# Mutations in a minibinder against an archaeal carbonic anhydrase

A lone valine, set among charged side chains on a helix of an archaeal carbonic anhydrase, marked the middle of the site addressed by a 66-residue minibinder. All structures and binding effects described here were computed, and none was measured.

Target sequence: MDANESLARLREGNSRFMQGKMKGKEAVKRRKELVAGQHPFATIISCSDSRVVPEYIFDADMGEIFIIRTAGNIVGRVSLGSVEYGCAHLHTPILVVLGHEGCGAVKATCECKGECKEGNIKHIVDEVKVAAGAKNYEINASIVENVACVMRKIRRESPIISRLEKDGKLKIMGAQYFLESGQVKFL

Starting binder: SKTEYGKYDGEPETFKKRLENSLKVLKMFIDDYLEYKKEGDEEEAEYTLNKILFHAEYIYETFFAQ

Folding the sequences together gives this model.
Amino acid sequence: MDANESLARLREGNSRFMQGKMKGKEAVKRRKELVAGQHPFATIISCSDSRVVPEYIFDADMGEIFIIRTAGNIVGRVSLGSVEYGCAHLHTPILVVLGHEGCGAVKATCECKGECKEGNIKHIVDEVKVAAGAKNYEINASIVENVACVMRKIRRESPIISRLEKDGKLKIMGAQYFLESGQVKFL
Amino acid sequence: SKTEYGKYDGEPETFKKRLENSLKVLKMFIDDYLEYKKEGDEEEAEYTLNKILFHAEYIYETFFAQ
């Protein structure tokens, strides 16, 4: 499966989600089928927000997408390793950084103008404030720019992922999920 | 401006303010680095140095490239 086929599959799944036409799934059968291993068609970085559930959004069954889920859809040292695993070891042809409307991590960073220092939440703010500062701490602009910044960080900090992209084995995309409509818009 | 941001036909004050805020963020990372060095936390200092380099490249690409 190439990146265009994976992207089409994500778009079709999102269309079914938006229309309320999600496919039936048989969890008991599916979990037994997966005992031998997983073969996802996409790696997705999404927000930990409890309203953002990529399997629902893309109408994907167990084992079909590989997810890295963090507050603010950002990556750090450990989570970048998970992204590399999805792309380089599971060979997904597409990597999607999925932001969303109303992201609490971005909103909080904009409200404190990047100066929050509460425990380990500071590390989330440090990642997000790169984009938020560049967008004058305007929440909606910062949400979109943060997706671009995460993509830039991955390309800069992962020679593994950069090589896959350069070799045409991986397509890296940004997207934004809209809570009311259920739509995913690719950037 | 002719950046990948397209029709930035705007506001010199908007550009200036965005650049100023981005430079303040760079200073925050520099201040963090100096504090980690003062504390002897070499691992976090090295990690923060990488943030400084990333952000400097980001500033160049966002505000000055093309």

That valine was target V130. Binder helix 2 ran along target K122 to Y137, while helix 3 spanned R77, V130 and the stretch from E145 to R156. Each trial mutated the baseline, meaning the best design so far.

## 1. T14Y

With T14Y, the design was expected to be a stronger binder. The threonine in helix 2 had no steady contact, whereas tyrosine lay against target loop residues N136 and E138 and hydrogen-bonded to E138. Its longer reach probably explained the gain, and T14Y entered the baseline.

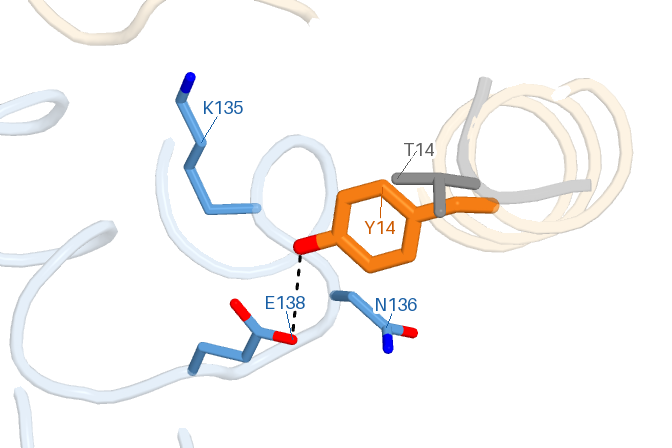
T14Y, with the old side chain in gray, the new one in orange and target K135, N136 and E138 in blue. These views use one predicted model apiece and draw its polar contacts as dashes; a bond that most other predictions lack is treated as absent in the text.

## 2. E11D

E11D left computed binding about level and was not kept. Neither acidic side chain at this loop position engaged the target consistently.

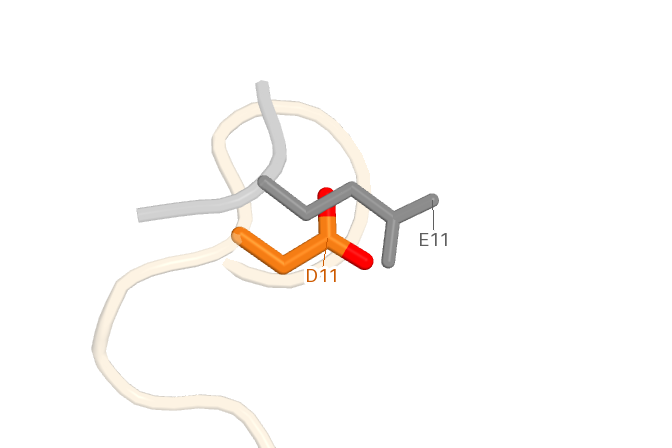
E11D, with no target residue near enough to be drawn.

## 3. S22Q/E44R/K51E

The modelled interface deteriorated sharply with S22Q/E44R/K51E, and no reliable pose emerged. In the baseline, binder S22 grazed target G133 and A134, while E44 and K51 in helix 3 formed salt bridges with target R77 and D126, respectively. Reversing both charges plausibly turned attraction into repulsion, although the three effects could not be separated.

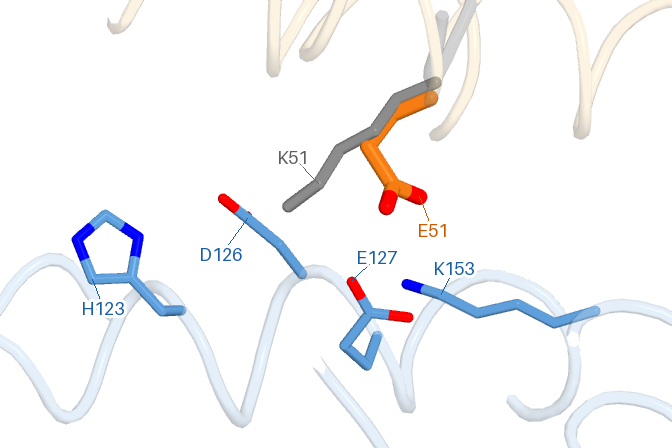
K51E laid onto the earlier pose, beside target H123, D126, E127 and K153.

## 4. Y47W

Y47W was neither superior nor inferior by the score. Tryptophan rested against target R77 as tyrosine had, while binder E43 lost its salt bridge to that arginine. The larger ring offered no evident advantage, and tyrosine stayed.

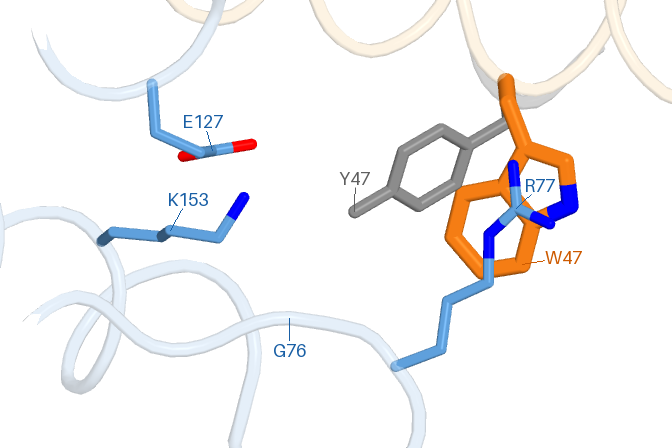
Y47W near target G76, R77, E127 and K153.

## 5. E61S

The E61S variant was predicted to bind about as tightly as the baseline and was set aside. Serine gave up the glutamate's packing and salt bridge with target R152. A new salt bridge between binder D9 and target K135 may have compensated.

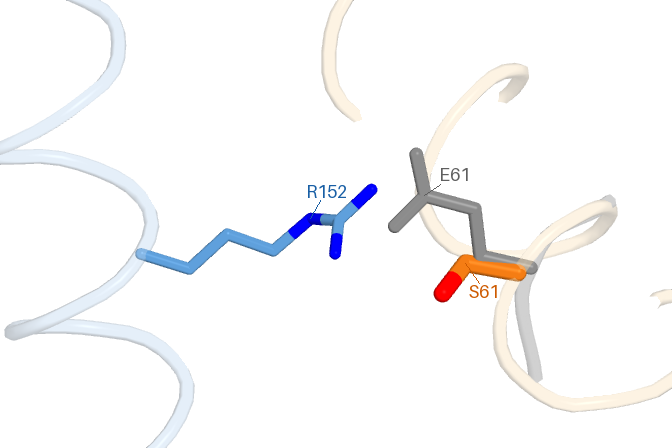
E61S beside target R152.

## 6. Y14V/F29Q/E43D

Computed binding went down steeply with Y14V/F29Q/E43D. Valine lost the tyrosine's contacts with target N136 and E138, and the shorter aspartate no longer paired with target R77. Binder F29 in helix 2 had covered target D126, K129 and V130, but glutamine only brushed V130. The lost nonpolar cover was one plausible cause among several.

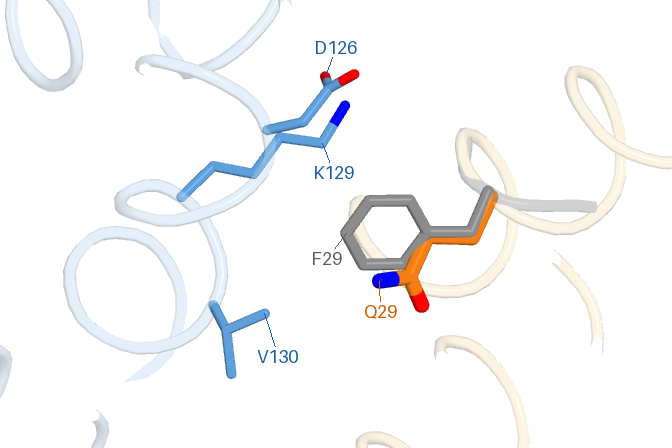
F29Q opposite target D126, K129 and V130.

## 7. H55T

The modelled interface improved with H55T, which was carried forward. Histidine in helix 3 had pressed against target V130, while threonine scarcely reached it. Binder V25 now met V130 and F54 met target C149, although K51 lost its bridge to target D126. The smaller side chain may have let its hydrophobic neighbours settle closer.

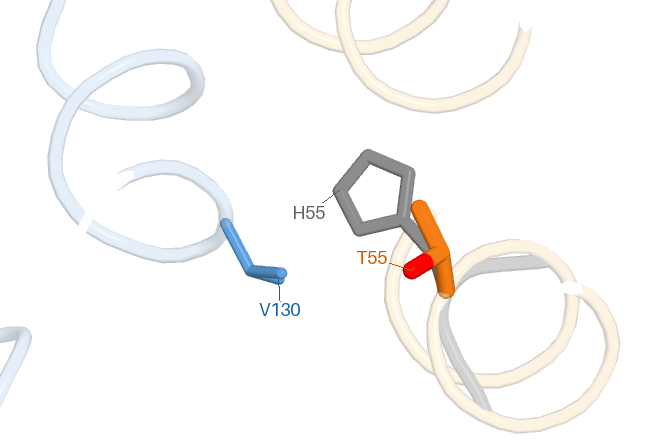
H55T facing target V130.

## 8. E11D

On the new baseline, E11D again made no appreciable difference to computed binding. The loop residue still had no stable partner on the target, and glutamate was retained.

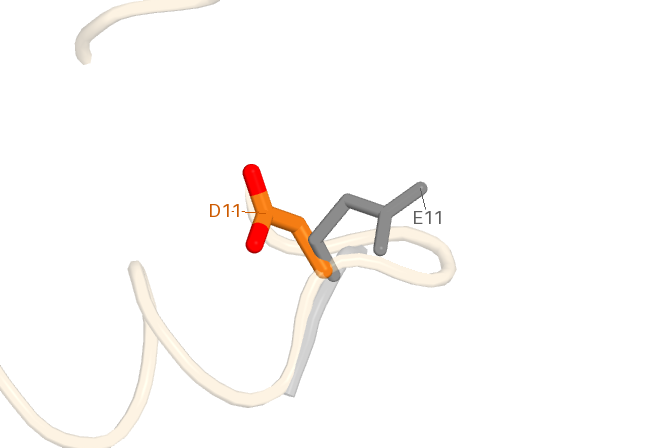
E11D on the updated baseline, with no target residue in drawing range.

## 9. K51L/F54M/Y58H

K51L/F54M/Y58H was far inferior by the score and yielded no dependable pose. In the baseline, binder K51 paired with target E127, and F54 lay against C149, R152, K153 and R156. Binder Y58 covered target V130, A134 and C149 and hydrogen-bonded to E145. Changing the charge and both rings together probably undermined the grip of helix 3.

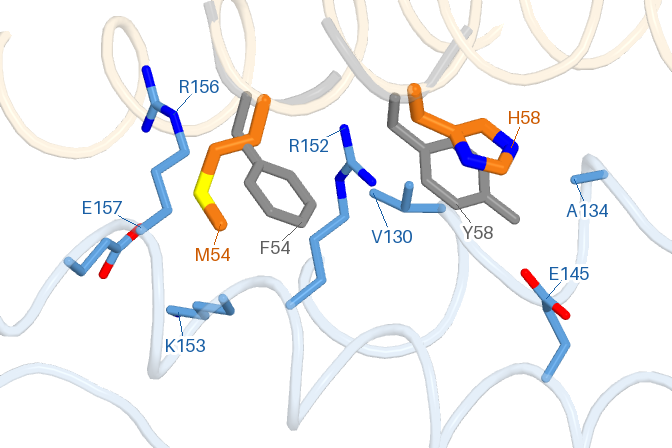
Y58H and F54M laid onto the earlier pose, near target V130, A134, E145, R152, K153 and R156.

## 10. R18V/L53Y/E57Q

The R18V/L53Y/E57Q variant was predicted to bind more weakly. Valine still touched target A134 but lacked the arginine's hydrogen bond to its backbone, and binder Y14 lost target E138. Glutamine reduced the salt bridge with target R156 to a hydrogen bond, while position 53 remained marginal. Any of these polar losses could have contributed.

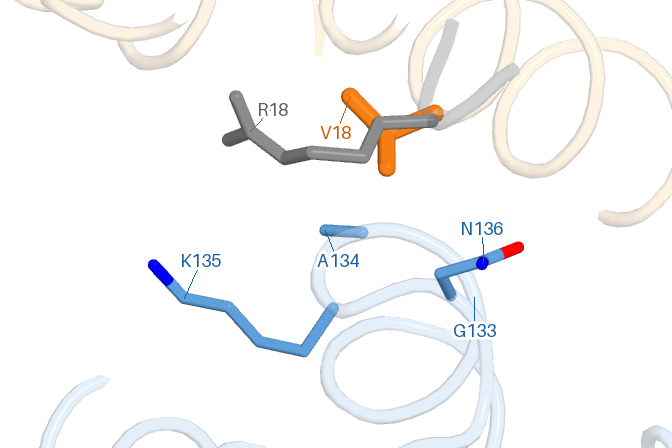
R18V alongside target G133, A134, K135 and N136.

## 11. V25L

V25L was expected to be a much weaker binder. Valine in helix 2 had fitted against target K129 and V130, but leucine kept only K129. Binder M28 also lost target G114 and K129, and D32 lost its salt bridge with K122. The longer side chain probably held this part of the helix away from the target.

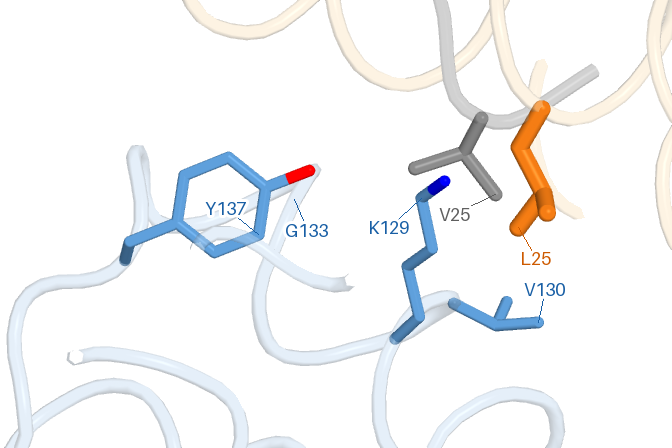
V25L among target K129, V130, G133 and Y137.

## 12. R18N

With R18N, computed binding went down. Asparagine hydrogen-bonded to the backbone of target A134 and N136 and removed a like-charge pairing with K135, yet binder Y14 lost its hold on N136 and E138. Since Y14 also lost E138 in the variant containing R18V, the long arginine may have helped position the tyrosine.

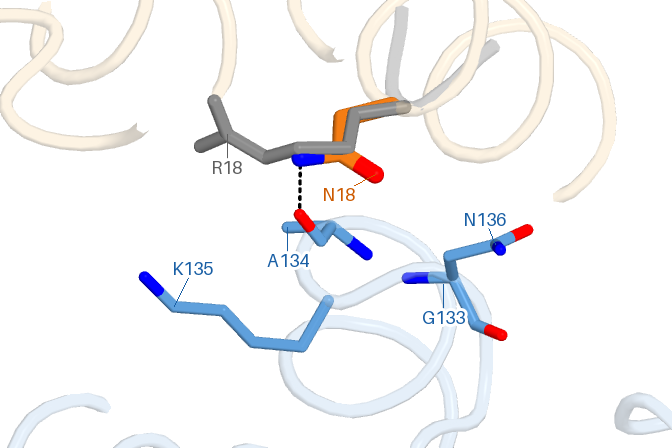
R18N next to target G133, A134, K135 and N136.

## 13. F29M/F54I/E57D

F29M/F54I/E57D made the modelled interface deteriorate markedly. Methionine kept only a glancing contact with target V130. Isoleucine touched target R156 and E157 but gave up C149, R152 and K153. Aspartate bridged both R152 and R156, which suggested, without proving, that the missing aromatic rings caused the decline.

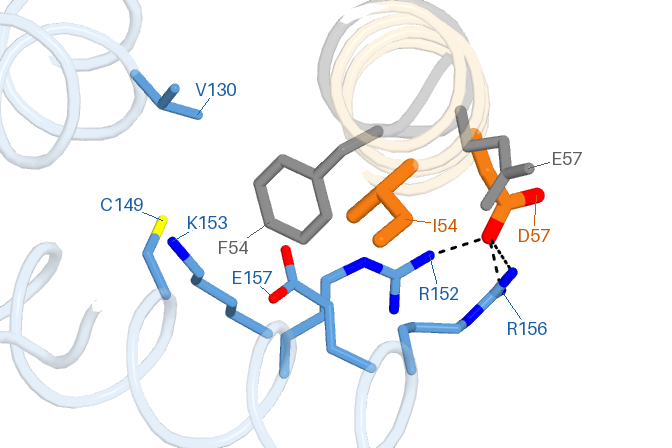
F54I and E57D near target C149, R152, K153, R156 and E157.

## 14. G10N/Y47N/E61D

The G10N/Y47N/E61D variant was predicted to bind more tightly, and all three mutations joined the baseline. Loop position 10 still had no steady contact, and N47 gave up the tyrosine's packing on target R77. D61 formed a salt bridge with target R152, which E61 had merely touched in the preceding baseline, and binder Y5 reached target V144. These gains may have outweighed the loss, but no single mutation could be credited.

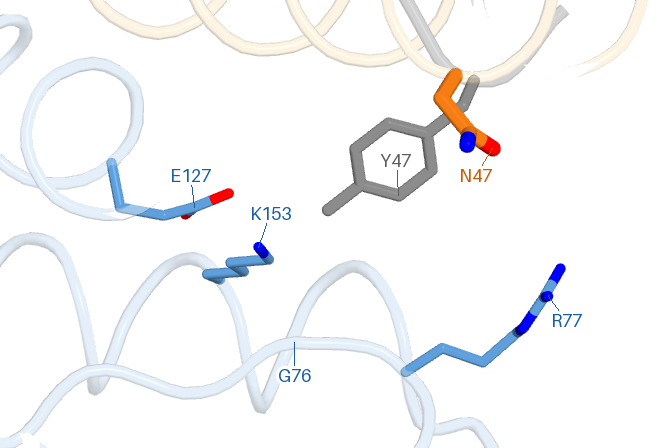
Y47N near target G76, R77, E127 and K153.

## 15. K51Q

Computed binding fell heavily with K51Q. Lysine had lain against target D126 and formed a salt bridge with E127. With glutamine, the binder adopted a different pose, hydrogen-bonding to target Q183 and V184. A positive charge here probably helped hold the original placement, consistent with the poor variants containing K51E and K51L.

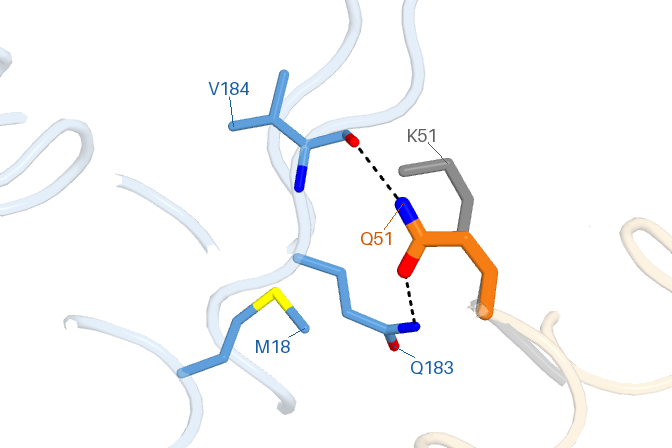
K51Q with the old binder laid onto the new pose, near target M18, Q183 and V184.

## 16. N21Q

N21Q was expected to be an equally strong binder, roughly, and was not adopted. Glutamine kept the packing against target G133 and Y137 but touched N136 without the former hydrogen bond. Binder Y14 lost target E138, perhaps offset by new contacts from S22 to the A134 backbone and from F54 to V130.

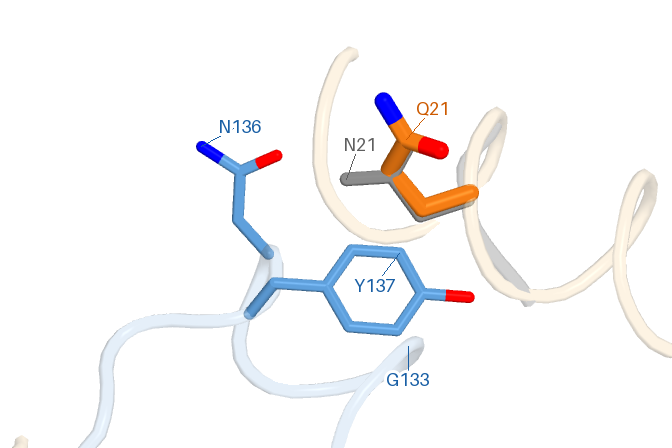
N21Q beside target G133, N136 and Y137.

## 17. S22Y

With S22Y, the design was predicted to bind far more weakly. Unlike the small serine, tyrosine packed against target V130, G133 and A134 and hydrogen-bonded to the V130 backbone. However, binder Y58 lost A134, and both E57 and D61 lost contacts with target R152. The bulky ring apparently gained its contacts by displacing helix 3.

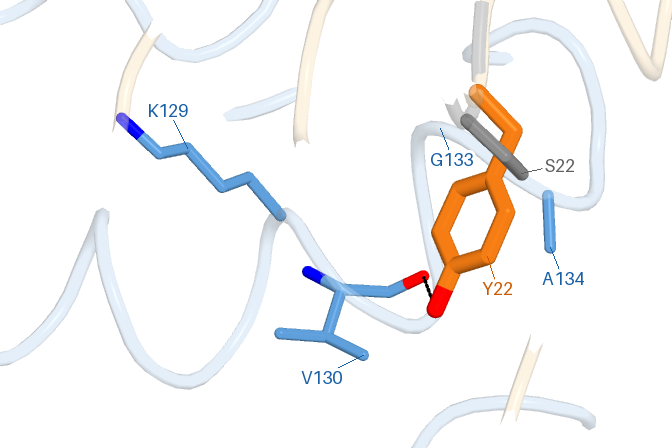
S22Y against target K129, V130, G133 and A134.

## The best design and the target's preferences

The best design came from trial 14 and carried G10N/T14Y/Y47N/H55T/E61D. It was far superior to the start by the score, and its interface was predicted with confidence.

Final binder: SKTEYGKYDNEPEYFKKRLENSLKVLKMFIDDYLEYKKEGDEEEAENTLNKILFTAEYIYDTFFAQ

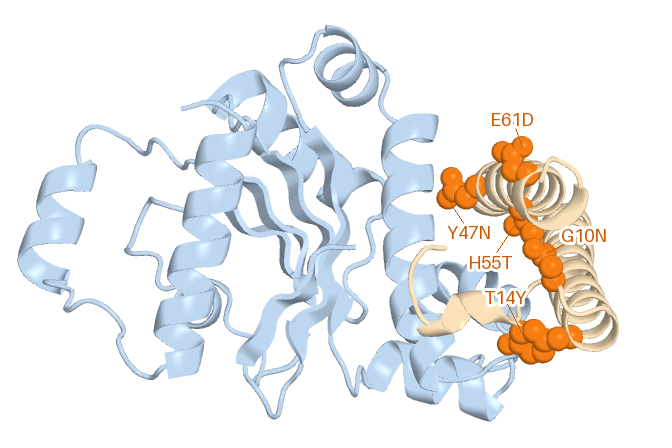
The final complex, with the target in pale blue, the binder in pale orange and the changed side chains as orange spheres.

The predictions favored a close-fitting nonpolar centre around target V130, A134 and C149, built from binder V25, F29, F54 and Y58, although the three rings were changed only alongside other mutations. Compact side chains suited the positions around them: serine at 22, valine at 25 and threonine at 55.

At the rim, the models preferred tyrosine at 14 to reach target N136 and E138, arginine at 18 beside the A134 backbone, and lysine at 51 facing D126 and E127. Acidic residues at 57 and 61 complemented target R156 and R152, though serine was tolerated at 61. Positions 11, 21 and 47 accepted the changes tried. The changes to avoid, by these predictions, were added bulk at 22 or 25, a shorter side chain at 18, removal of the charge at 51, and combinations that replaced the central aromatic rings.